# Varying an antibody Fv against a Streptomyces XRE family regulator

The starting design is an antibody Fv with no reliably predicted position on its target, an XRE family transcriptional regulator from Streptomyces. Every structure and binding effect described here is computed rather than measured.

Target: MAKARRTRPVAAEVRDEYAATRLRHELGFAVRTRRIELGLSQEEVGRRAHMTQSAVARFEAGGTVPSLPVLDRLAGALQLDLRVEMTPHAAGA

Starting design: VH: QVQLVQSGAEVKKPGASVKVSCKAFGYTFTSDNIHWVRQAPGQGLEWVGWIVPKLGKTNYAQKFQGRVTMTRDTSISTAYMELSRLRSDDTAVYYCARLDLKLEISDIWGQGTMVTVSS VL: DIQMTQSPSSVSASVGDRVTIACRASESIAGYLNWYQQRPGKAPQLLIYAASRLQSGVPSRFSGSGSGTDFTLTINSLQPEDFATYYCQQQLDVPQTFGGGTKLEIK

Backbone model:
């Protein structure tokens, strides 16, 4: 059954039917939330992470996938620890 | 229930300072940010700055840098904006507004404080 | 700083009309765009957040659209109580900035 796709999430819930797009938006939103909690501008975060303000903005909006070194510097700028885990799928064996 | 209540109108001479208060009710004051936005008579909205009540961290619009100081007293859930070296074009209504950090919306606004600067 | 350009500066329309107000950002703000209604003598009231999401209690005749740099507020079937000034605001970063406003006058 094919469902109509939207250019924006539904009003009551943010729902993203594209897993890769959702991951980018979730990560960007987490970074943005933390930045705002700390009272930092995007320029200040960029300075700490050696990124331009526009690169920080694109990342927060879910528009880029930074390299692991860039992501680690960004986490440091936001007083976060970066941990990456990969777990086996619960495959239907 | 959730509301922001501001101090009353002020009349000042050029060169003076004004300090406007904004008291929060009905929510945990340190959970969200406070913006200050002003509006000159007949004009649009202009962002002055914000404060993070939990940390005391501030960001000001460049236009106000060096003349504005935003503070808070978390024991009485009150934010303050002080603008110094007033001039006639600082005449405006000054609003405080809550930025709800969970939803990232400015849903609660104070009633506004008129500051008149006249010689 | 991100500049917000709002047009038109004023519009006159009749009850029942469809009105569209435009807002353009000087650089991409993704979907971090809010719309406010301000009635004379009152504080601004949030209408739309995240470009297209209606705030609680806002009539469904209001809608928002856009992403990136170009955004619109649409009022379908204009009502007499919609007489007000409308502002867009980017919320991507500080300093947060507002459009210049659009005064909606009901004929």
């Amino acid at each position: 059954m094919a469902k109509a796709r939207r250019t924006r999430p539904v009003a009551a819930e943010v729902r993203d039917e594209y897993a890769a797009t959702r991951l980018r938006h979730e990560l960007g939103f987490a970074v943005r939330t933390r930045r705002i909690e700390l009272g930092l501008s995007q320029e200040e975060v960029g300075r700490r992470a050696h990124m331009t303000q526009s690169a920080v903005a694109r990342f927060e909006a879910g528009g880029t996938v930074p390299s692991l070194p860039v992501l680690d510097r960004l986490a440091g700028a936001l007083q976060l620890d970066l941990r990456v885990e990969m777990t086996p799928h619960a495959a239907g064996a | 229930q959730v509301q922001l209540v501001q101090s009353g109108a002020e009349v000042k001479k050029p060169g003076a300072s004004v300090k406007v208060s904004c008291k929060a009710f009905g929510y945990t004051f340190t959970s969200d940010n406070i913006h200050w936005v002003r509006q000159a008579p007949g004009q649009g909205l202009e962002w002055v700055g914000w404060i993070v009540p939990k940390l005391g961290k501030t960001n000001y619009a460049q236009k106000f840098q060096g003349r504005v100081t935003m503070t808070r007293d978390t024991s009485i859930s009150t934010a303050y904006m002080e603008l110094s070296r007033l001039r006639s074009d600082d005449t405006a209504v000054y609003y405080c507004a809550r930025l709800d950090l969970k939803l990232e919306i400015s849903d609660i606004w104070g009633q506004g404080t008129m500051v008149t600067v006249s010689s | 700083d991100i500049q917000m350009t709002q047009s038109p500066s004023s519009v006159s329309a009749s009850v029942g009309d469809r009105v569209t107000i435009a807002c353009r950002a000087s650089e991409s703000i993704a979907g971090y765009l809010n719309w406010y209604q301000q009635r004379p003598g009152k504080a601004p009231q949030l209408l739309i957040y995240a470009a297209s999401r209606l705030q609680s209690g806002v009539p469904s005749r209001f809608s928002g659209s856009g992403s990136g740099t170009d955004f619109t507020l649409t009022i379908n079937s204009l009502q007499p109580e919609d007489f007000a000034t409308y502002y867009c605001q980017q919320q991507l970063d500080v300093p947060q900035t507002f459009g210049g406003g659009t005064k909606l006058e009901i004929k």

HC and LC mark the antibody's heavy and light chains, each numbered sequentially; residues without a chain label belong to the target. Each variant is built on the best design so far, the incumbent.

1. Compared with the start, the variant carrying HC Leu101→Tyr, LC Tyr32→Gln and LC Asp93→Ser shows a loss of predicted affinity. Neither design docks reliably, so contacts cannot explain the result. The start remains the incumbent.

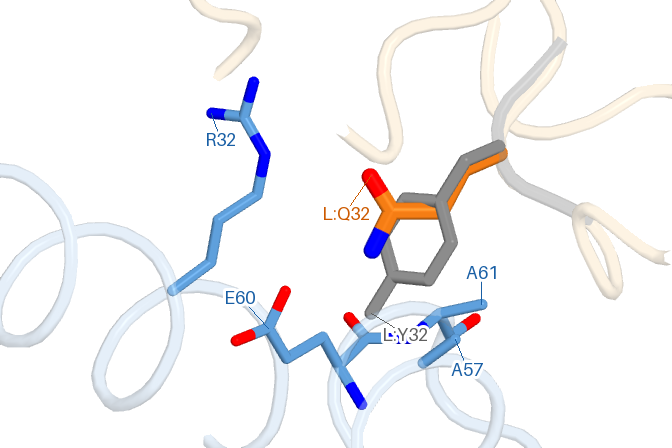
LC Tyr32→Gln with the designs superimposed, showing the old side chain in gray, the new in orange, and target Arg32, Ala57, Glu60 and Ala61 in blue. Dashes in these pictures mark polar contacts in a single prediction; the description keeps to bonds found in a majority of the models.

2. There is reason to expect that HC Asn59→Val with LC Gly31→Arg weakens binding. These swaps remove an amide and add a positive charge, but the placement stays too uncertain to interpret. Neither is kept.

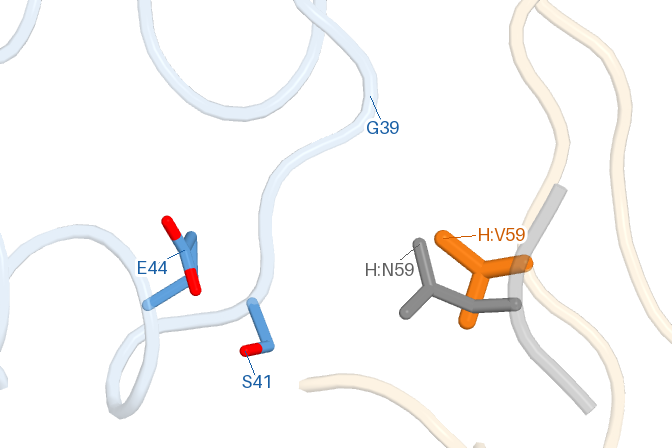
HC Asn59→Val with target Gly39, Ser41 and Glu44.

3. HC Asn33→Tyr and HC Lys102→Leu leave the Fv a weaker binder in the prediction. Both make heavy-chain loops more hydrophobic, again without a dependable complex to explain the loss. The incumbent stands.

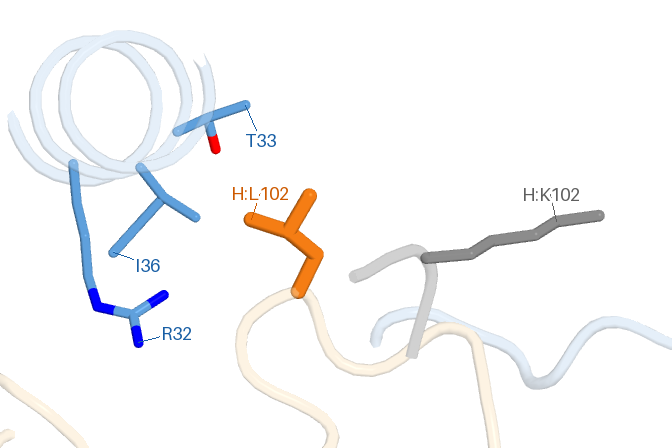
HC Lys102→Leu in superimposed designs, with target Arg32, Thr33 and Ile36.

4. Against the incumbent, the variant with LC Tyr32→Phe and LC Gln91→Asp shows a gain in predicted affinity. A credible complex now appears. LC Asp91 forms a salt bridge with target Arg32 and hydrogen-bonds to it through the backbone, while LC Phe32 rests against that arginine and Ala61. Offering an arginine both a carboxylate and an aromatic ring plausibly anchors the Fv, though the swaps cannot be credited separately. Both are carried forward.

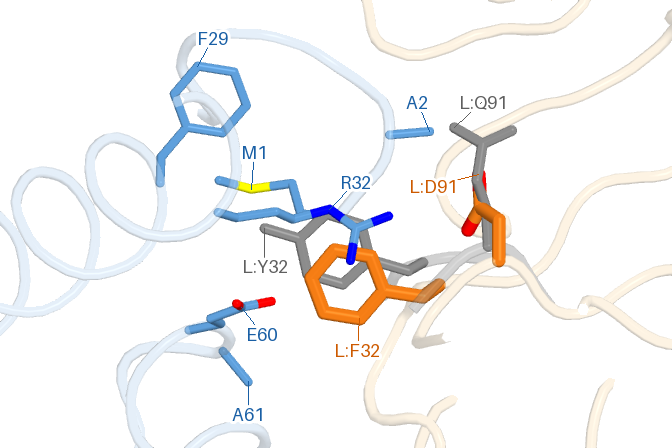
LC Tyr32→Phe and LC Gln91→Asp with target Phe29, Arg32, Glu60 and Ala61.

5. HC Glu104→Leu with LC Asp93→His is expected to strengthen binding. HC Glu104 lies along Phe29, Arg32 and Ile36, with a salt bridge to Arg32 and a hydrogen bond to Thr33. Leucine gives up those polar bonds but fits against all these residues, and probably suits this partly hydrophobic helix face better. LC Asp93 pairs with Arg35 and bonds to the Gln42 backbone, whereas histidine bonds to Gln53 and touches Ala57. Other contacts shift too, so the source of the gain is uncertain. This variant becomes the incumbent.

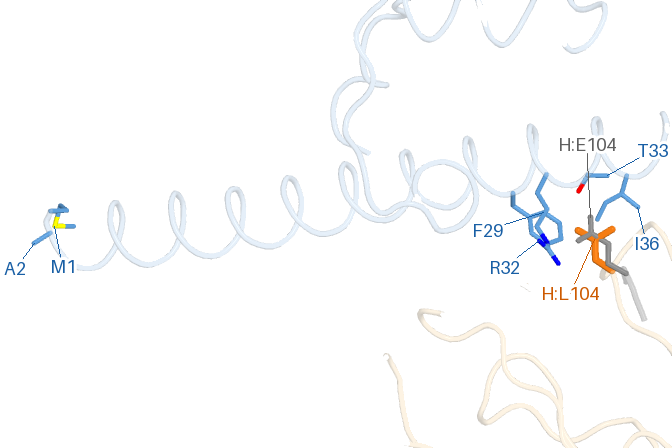
HC Glu104→Leu with target Phe29, Arg32, Thr33 and Ile36.

6. HC Leu103→Arg, LC His93→Asp and LC Gln96→Tyr make the Fv a stronger predicted binder. Back as aspartate, LC position 93 leaves Gln53 and Ala57, regains the Arg35 salt bridge and Gln42 backbone bond, and nestles against Ser41 and Gln42. HC Arg103 only grazes Phe29, and LC Tyr96 Ile36, where their predecessors make no lasting contact. Elsewhere, HC Trp50 meets Ile36 and HC Leu101 meets Glu37. The restored charge pair is a likely contributor, though it is not tested alone. All three swaps are kept.

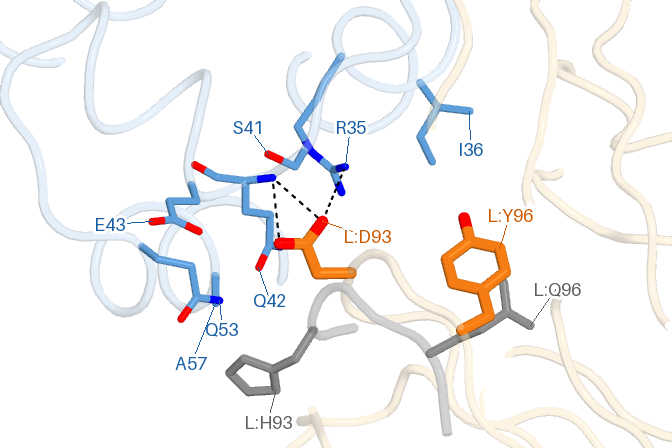
LC His93→Asp and LC Gln96→Tyr with target Arg35, Ile36, Ser41, Gln42 and Gln53.

7. Relative to the incumbent, HC Val52→Thr, LC Ala30→Ser and LC Val94→Thr together lower the computed affinity. Each adds a hydroxyl that finds no hydrogen bond on the target. The first two positions keep their marginal contacts, while LC Thr94 sits more loosely against Ser41 than valine does. Unrewarded polarity may be the cost, and the swaps are dropped.

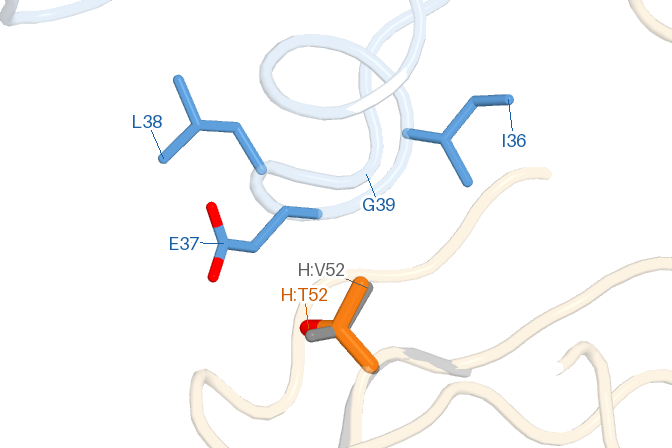
HC Val52→Thr with target Ile36, Glu37, Leu38 and Gly39.

8. HC Leu101→Lys, LC Phe32→Trp and LC Asp93→Tyr can be expected to make binding much weaker. The Fv no longer has a dependable placement. The swaps disturb the leucine on Ile36 and Glu37, the ring beside Arg32 and the partner of Arg35 all at once, so blame cannot be divided. None is retained.

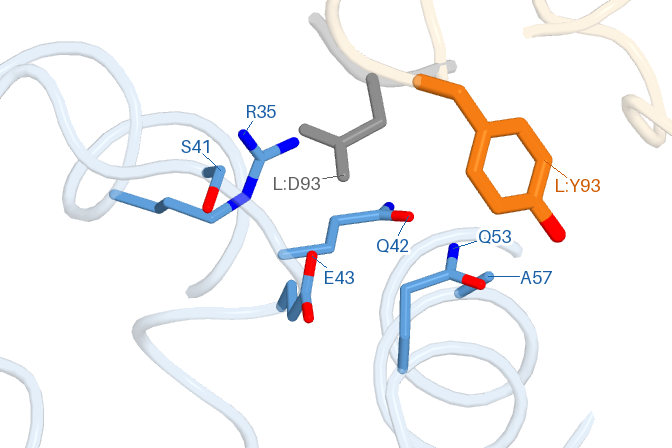
LC Asp93→Tyr in superimposed designs, with target Arg35, Ser41 and Gln42.

9. HC Val52→Trp, HC Leu55→Trp and HC Lys57→Gln leave a far weaker binder as modelled. In the incumbent, HC Val52 skims the stretch from Ile36 to Gly39, HC Leu55 touches Leu38, and HC Lys57 lies over Gly39 and pairs with Glu44. The variant cannot be placed reliably, perhaps because the tryptophans crowd this loop while glutamine removes its charge pair. It is set aside.

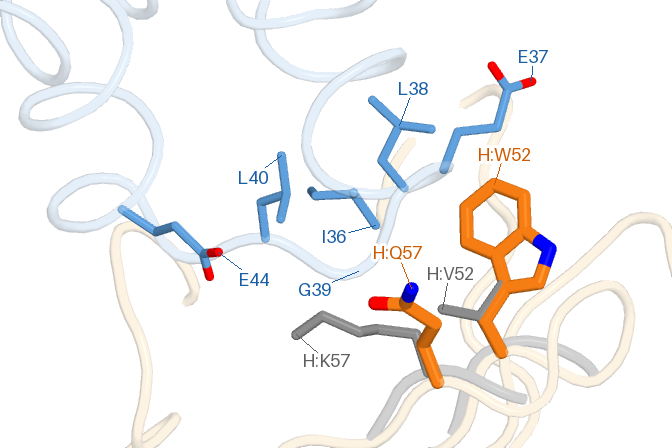
HC Val52→Trp and HC Lys57→Gln in superimposed designs, with target Ile36 to Leu40 and Glu44.

10. The variant with HC Leu101→Val and LC Phe32→Tyr shows less predicted affinity than the incumbent. The shorter valine keeps Glu37 but loses Ile36, and HC Leu104 slips off Thr33. Tyrosine stays against Arg32 and Ala61, exchanging packing against Glu60 for a hydrogen bond to its backbone. That new bond apparently does not cover the losses, and the incumbent stays.

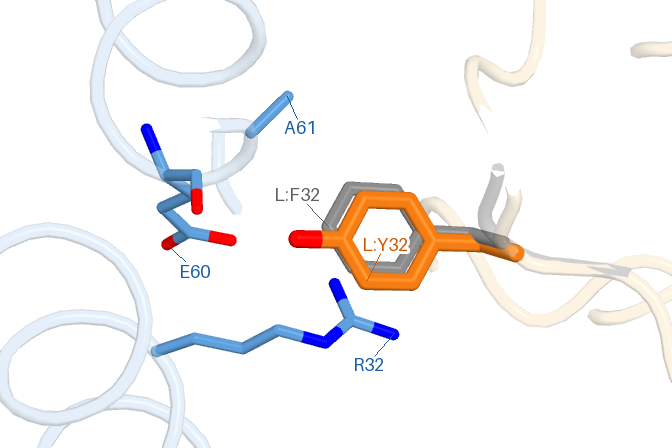
LC Phe32→Tyr with target Arg32, Glu60 and Ala61.

11. There is reason to expect that HC Trp50→Thr, HC Lys57→Trp and HC Leu101→Lys greatly weaken binding. They remove the ring covering Ile36 and Gly39, the partner of Glu44 and the leucine against Ile36, and the docking becomes uncertain. Lysine at HC position 101 might seem a match for Glu37, yet both variants containing it fare badly, each with other substantial swaps. Nothing is carried forward.

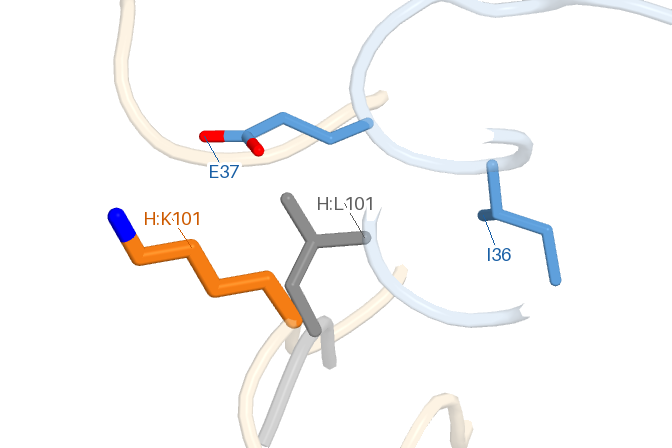
HC Leu101→Lys with target Ile36 and Glu37.

12. HC Val52→Asn and LC Leu92→Lys leave the Fv an about equally good predicted binder. The asparagine settles against Glu37. LC Lys92 leans on Gln42 instead of Ala57 but preserves the backbone hydrogen bonds to Arg32, Arg35 and Gln42, which may explain why so different a side chain is tolerated. The incumbent is unchanged.

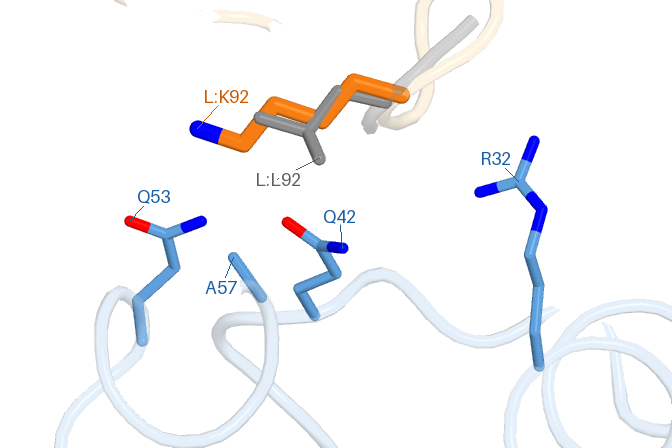
LC Leu92→Lys with target Arg32, Gln42, Gln53 and Ala57.

13. Compared with the incumbent, the Fv carrying LC Phe32→Tyr and LC Leu92→Phe loses modelled affinity. LC Phe92 spreads over Ala57, Glu60 and Ala61 but forfeits the backbone bonds to Arg32 and Gln42, while LC Tyr32 retains only Arg32. The rings may be competing for one patch at the expense of the loop's hydrogen bonds. Neither is kept.

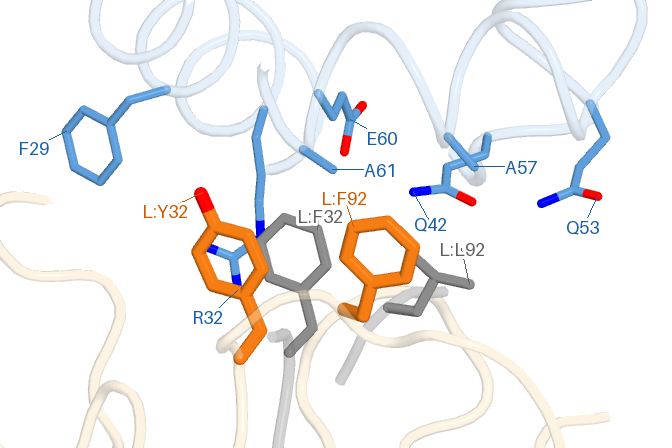
LC Leu92→Phe and LC Phe32→Tyr with target Arg32, Gln42, Ala57, Glu60 and Ala61.

14. HC Leu101→Val with LC Val94→Ile is expected to make binding neither clearly stronger nor weaker. HC Val101 again loses Ile36, while LC Ile94 maintains the contact with Ser41. Unless isoleucine is compensating, this suggests that the loss in variant 10 owes more to LC Tyr32 than to the valine. The incumbent holds.

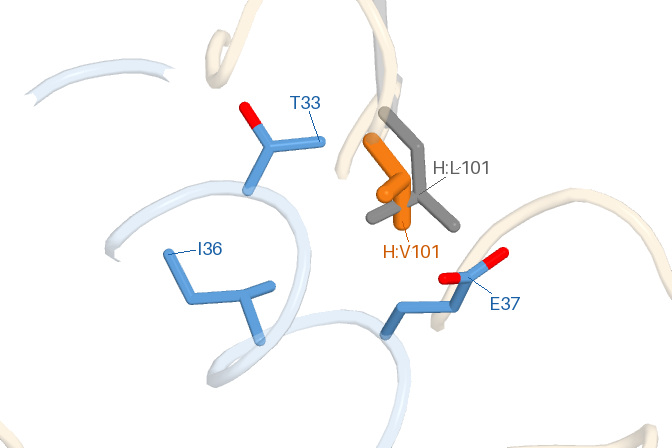
HC Leu101→Val with target Thr33, Ile36 and Glu37.

15. HC Val52→Asn and HC Leu104→Arg leave a much weaker binder in the prediction. The asparagine meets Glu37, as in variant 12 where it is tolerated, so suspicion falls on the arginine. Of leucine's contacts along the helix, HC Arg104 keeps only Phe29, and it brings a positive charge close to Arg32. Repulsion and lost packing probably combine. The variant is discarded.

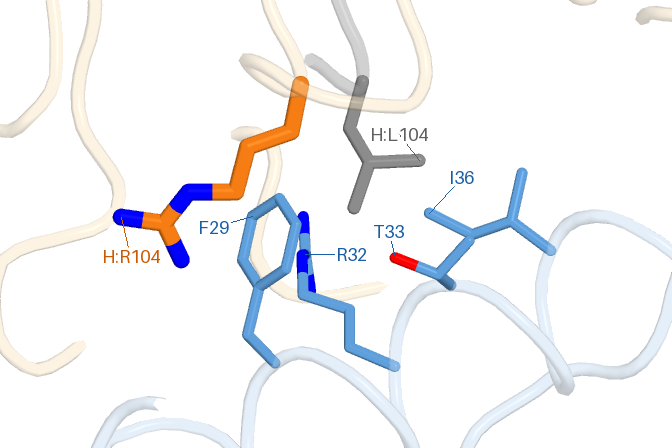
HC Leu104→Arg with target Phe29, Arg32, Thr33 and Ile36.

16. Against the incumbent, the variant with HC Asn33→Ile, LC Leu92→Met and LC Asp93→Tyr shows a large loss of predicted affinity. HC Ile33 touches Ile36 but cannot reproduce asparagine's hydrogen bond to its backbone. LC Met92 loses the backbone bonds to Arg32 and Arg35, and LC Tyr93 abandons Arg35, Ser41 and Gln42 for Ala57. Nonpolar contact seems a poor substitute for this polar network. None of the swaps is adopted.

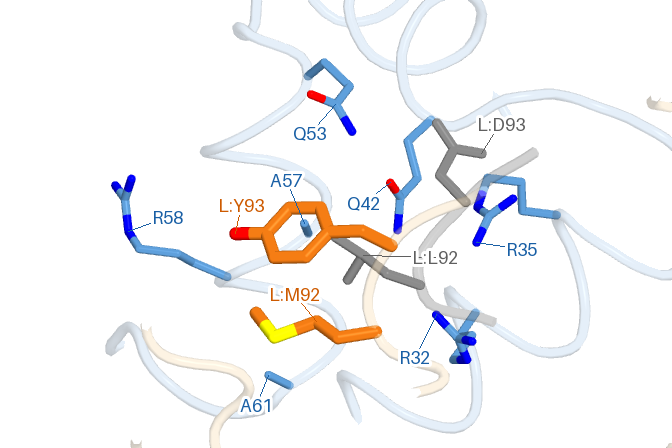
LC Leu92→Met and LC Asp93→Tyr with target Arg32, Arg35, Gln42, Ala57 and Ala61.

17. HC Trp50→Phe, HC Leu101→Phe and LC Tyr96→Ser are expected to weaken binding. HC Phe101 keeps leucine's partners, but the smaller ring at HC position 50 reaches only Gly39, and LC Ser96 loses tyrosine's light touch on Ile36. Poorer coverage of Ile36 is a plausible cause. The incumbent remains.

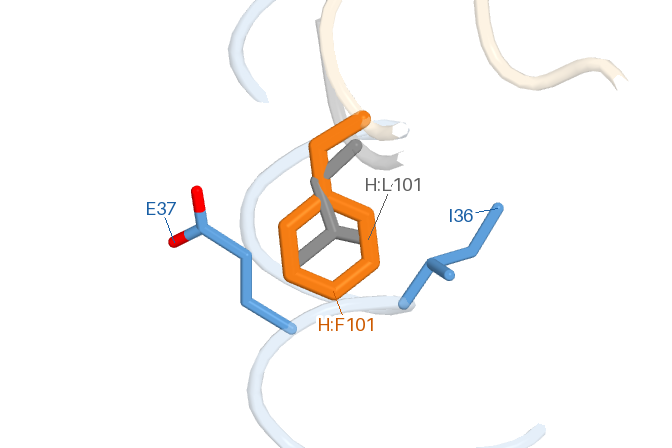
HC Leu101→Phe with target Ile36 and Glu37.

The best design overall is variant 6, which has a confidently modelled interface and is predicted to bind far better than the start. It carries HC Leu103→Arg, HC Glu104→Leu, LC Tyr32→Phe, LC Gln91→Asp and LC Gln96→Tyr.

Final design: VH: QVQLVQSGAEVKKPGASVKVSCKAFGYTFTSDNIHWVRQAPGQGLEWVGWIVPKLGKTNYAQKFQGRVTMTRDTSISTAYMELSRLRSDDTAVYYCARLDLKRLISDIWGQGTMVTVSS VL: DIQMTQSPSSVSASVGDRVTIACRASESIAGFLNWYQQRPGKAPQLLIYAASRLQSGVPSRFSGSGSGTDFTLTINSLQPEDFATYYCQQDLDVPYTFGGGTKLEIK

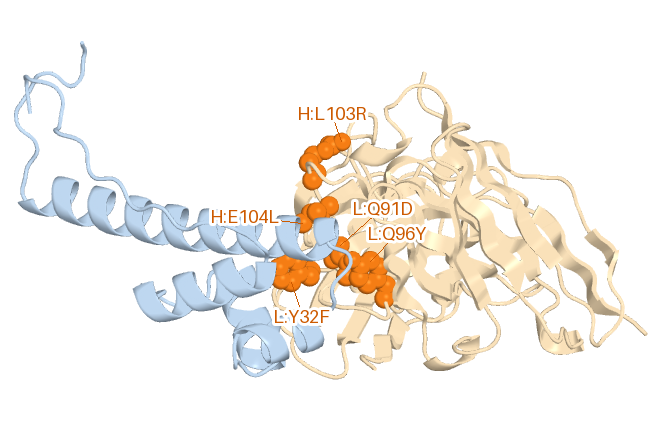
The final complex, with the target pale blue, the binder pale orange and side chains that differ from the start as orange spheres.

On the light chain, the predictions favor acidic partners for the target's arginines: LC Asp91 for Arg32 and LC Asp93 for Arg35. They also favor phenylalanine at LC position 32, a residue at LC position 92 that preserves the backbone hydrogen bonds, such as leucine or lysine, and valine or isoleucine at LC position 94.

On the heavy chain, they favor hydrophobic cover around Ile36 from HC Trp50, HC Leu99, HC Leu101 and HC Leu104, with HC Leu55 on Leu38. HC Asn33 bonding to the Ile36 backbone and HC Lys57 pairing with Glu44 supply the polar contacts.

Because the swaps come in groups, the cautions are inferences. The predictions disfavor positive charge at HC positions 101 and 104, tryptophans added along HC positions 52 to 57, tyrosine at LC positions 32 and 93, and extra packing bought at the cost of the light chain's bonds to Arg32, Arg35 and Gln42.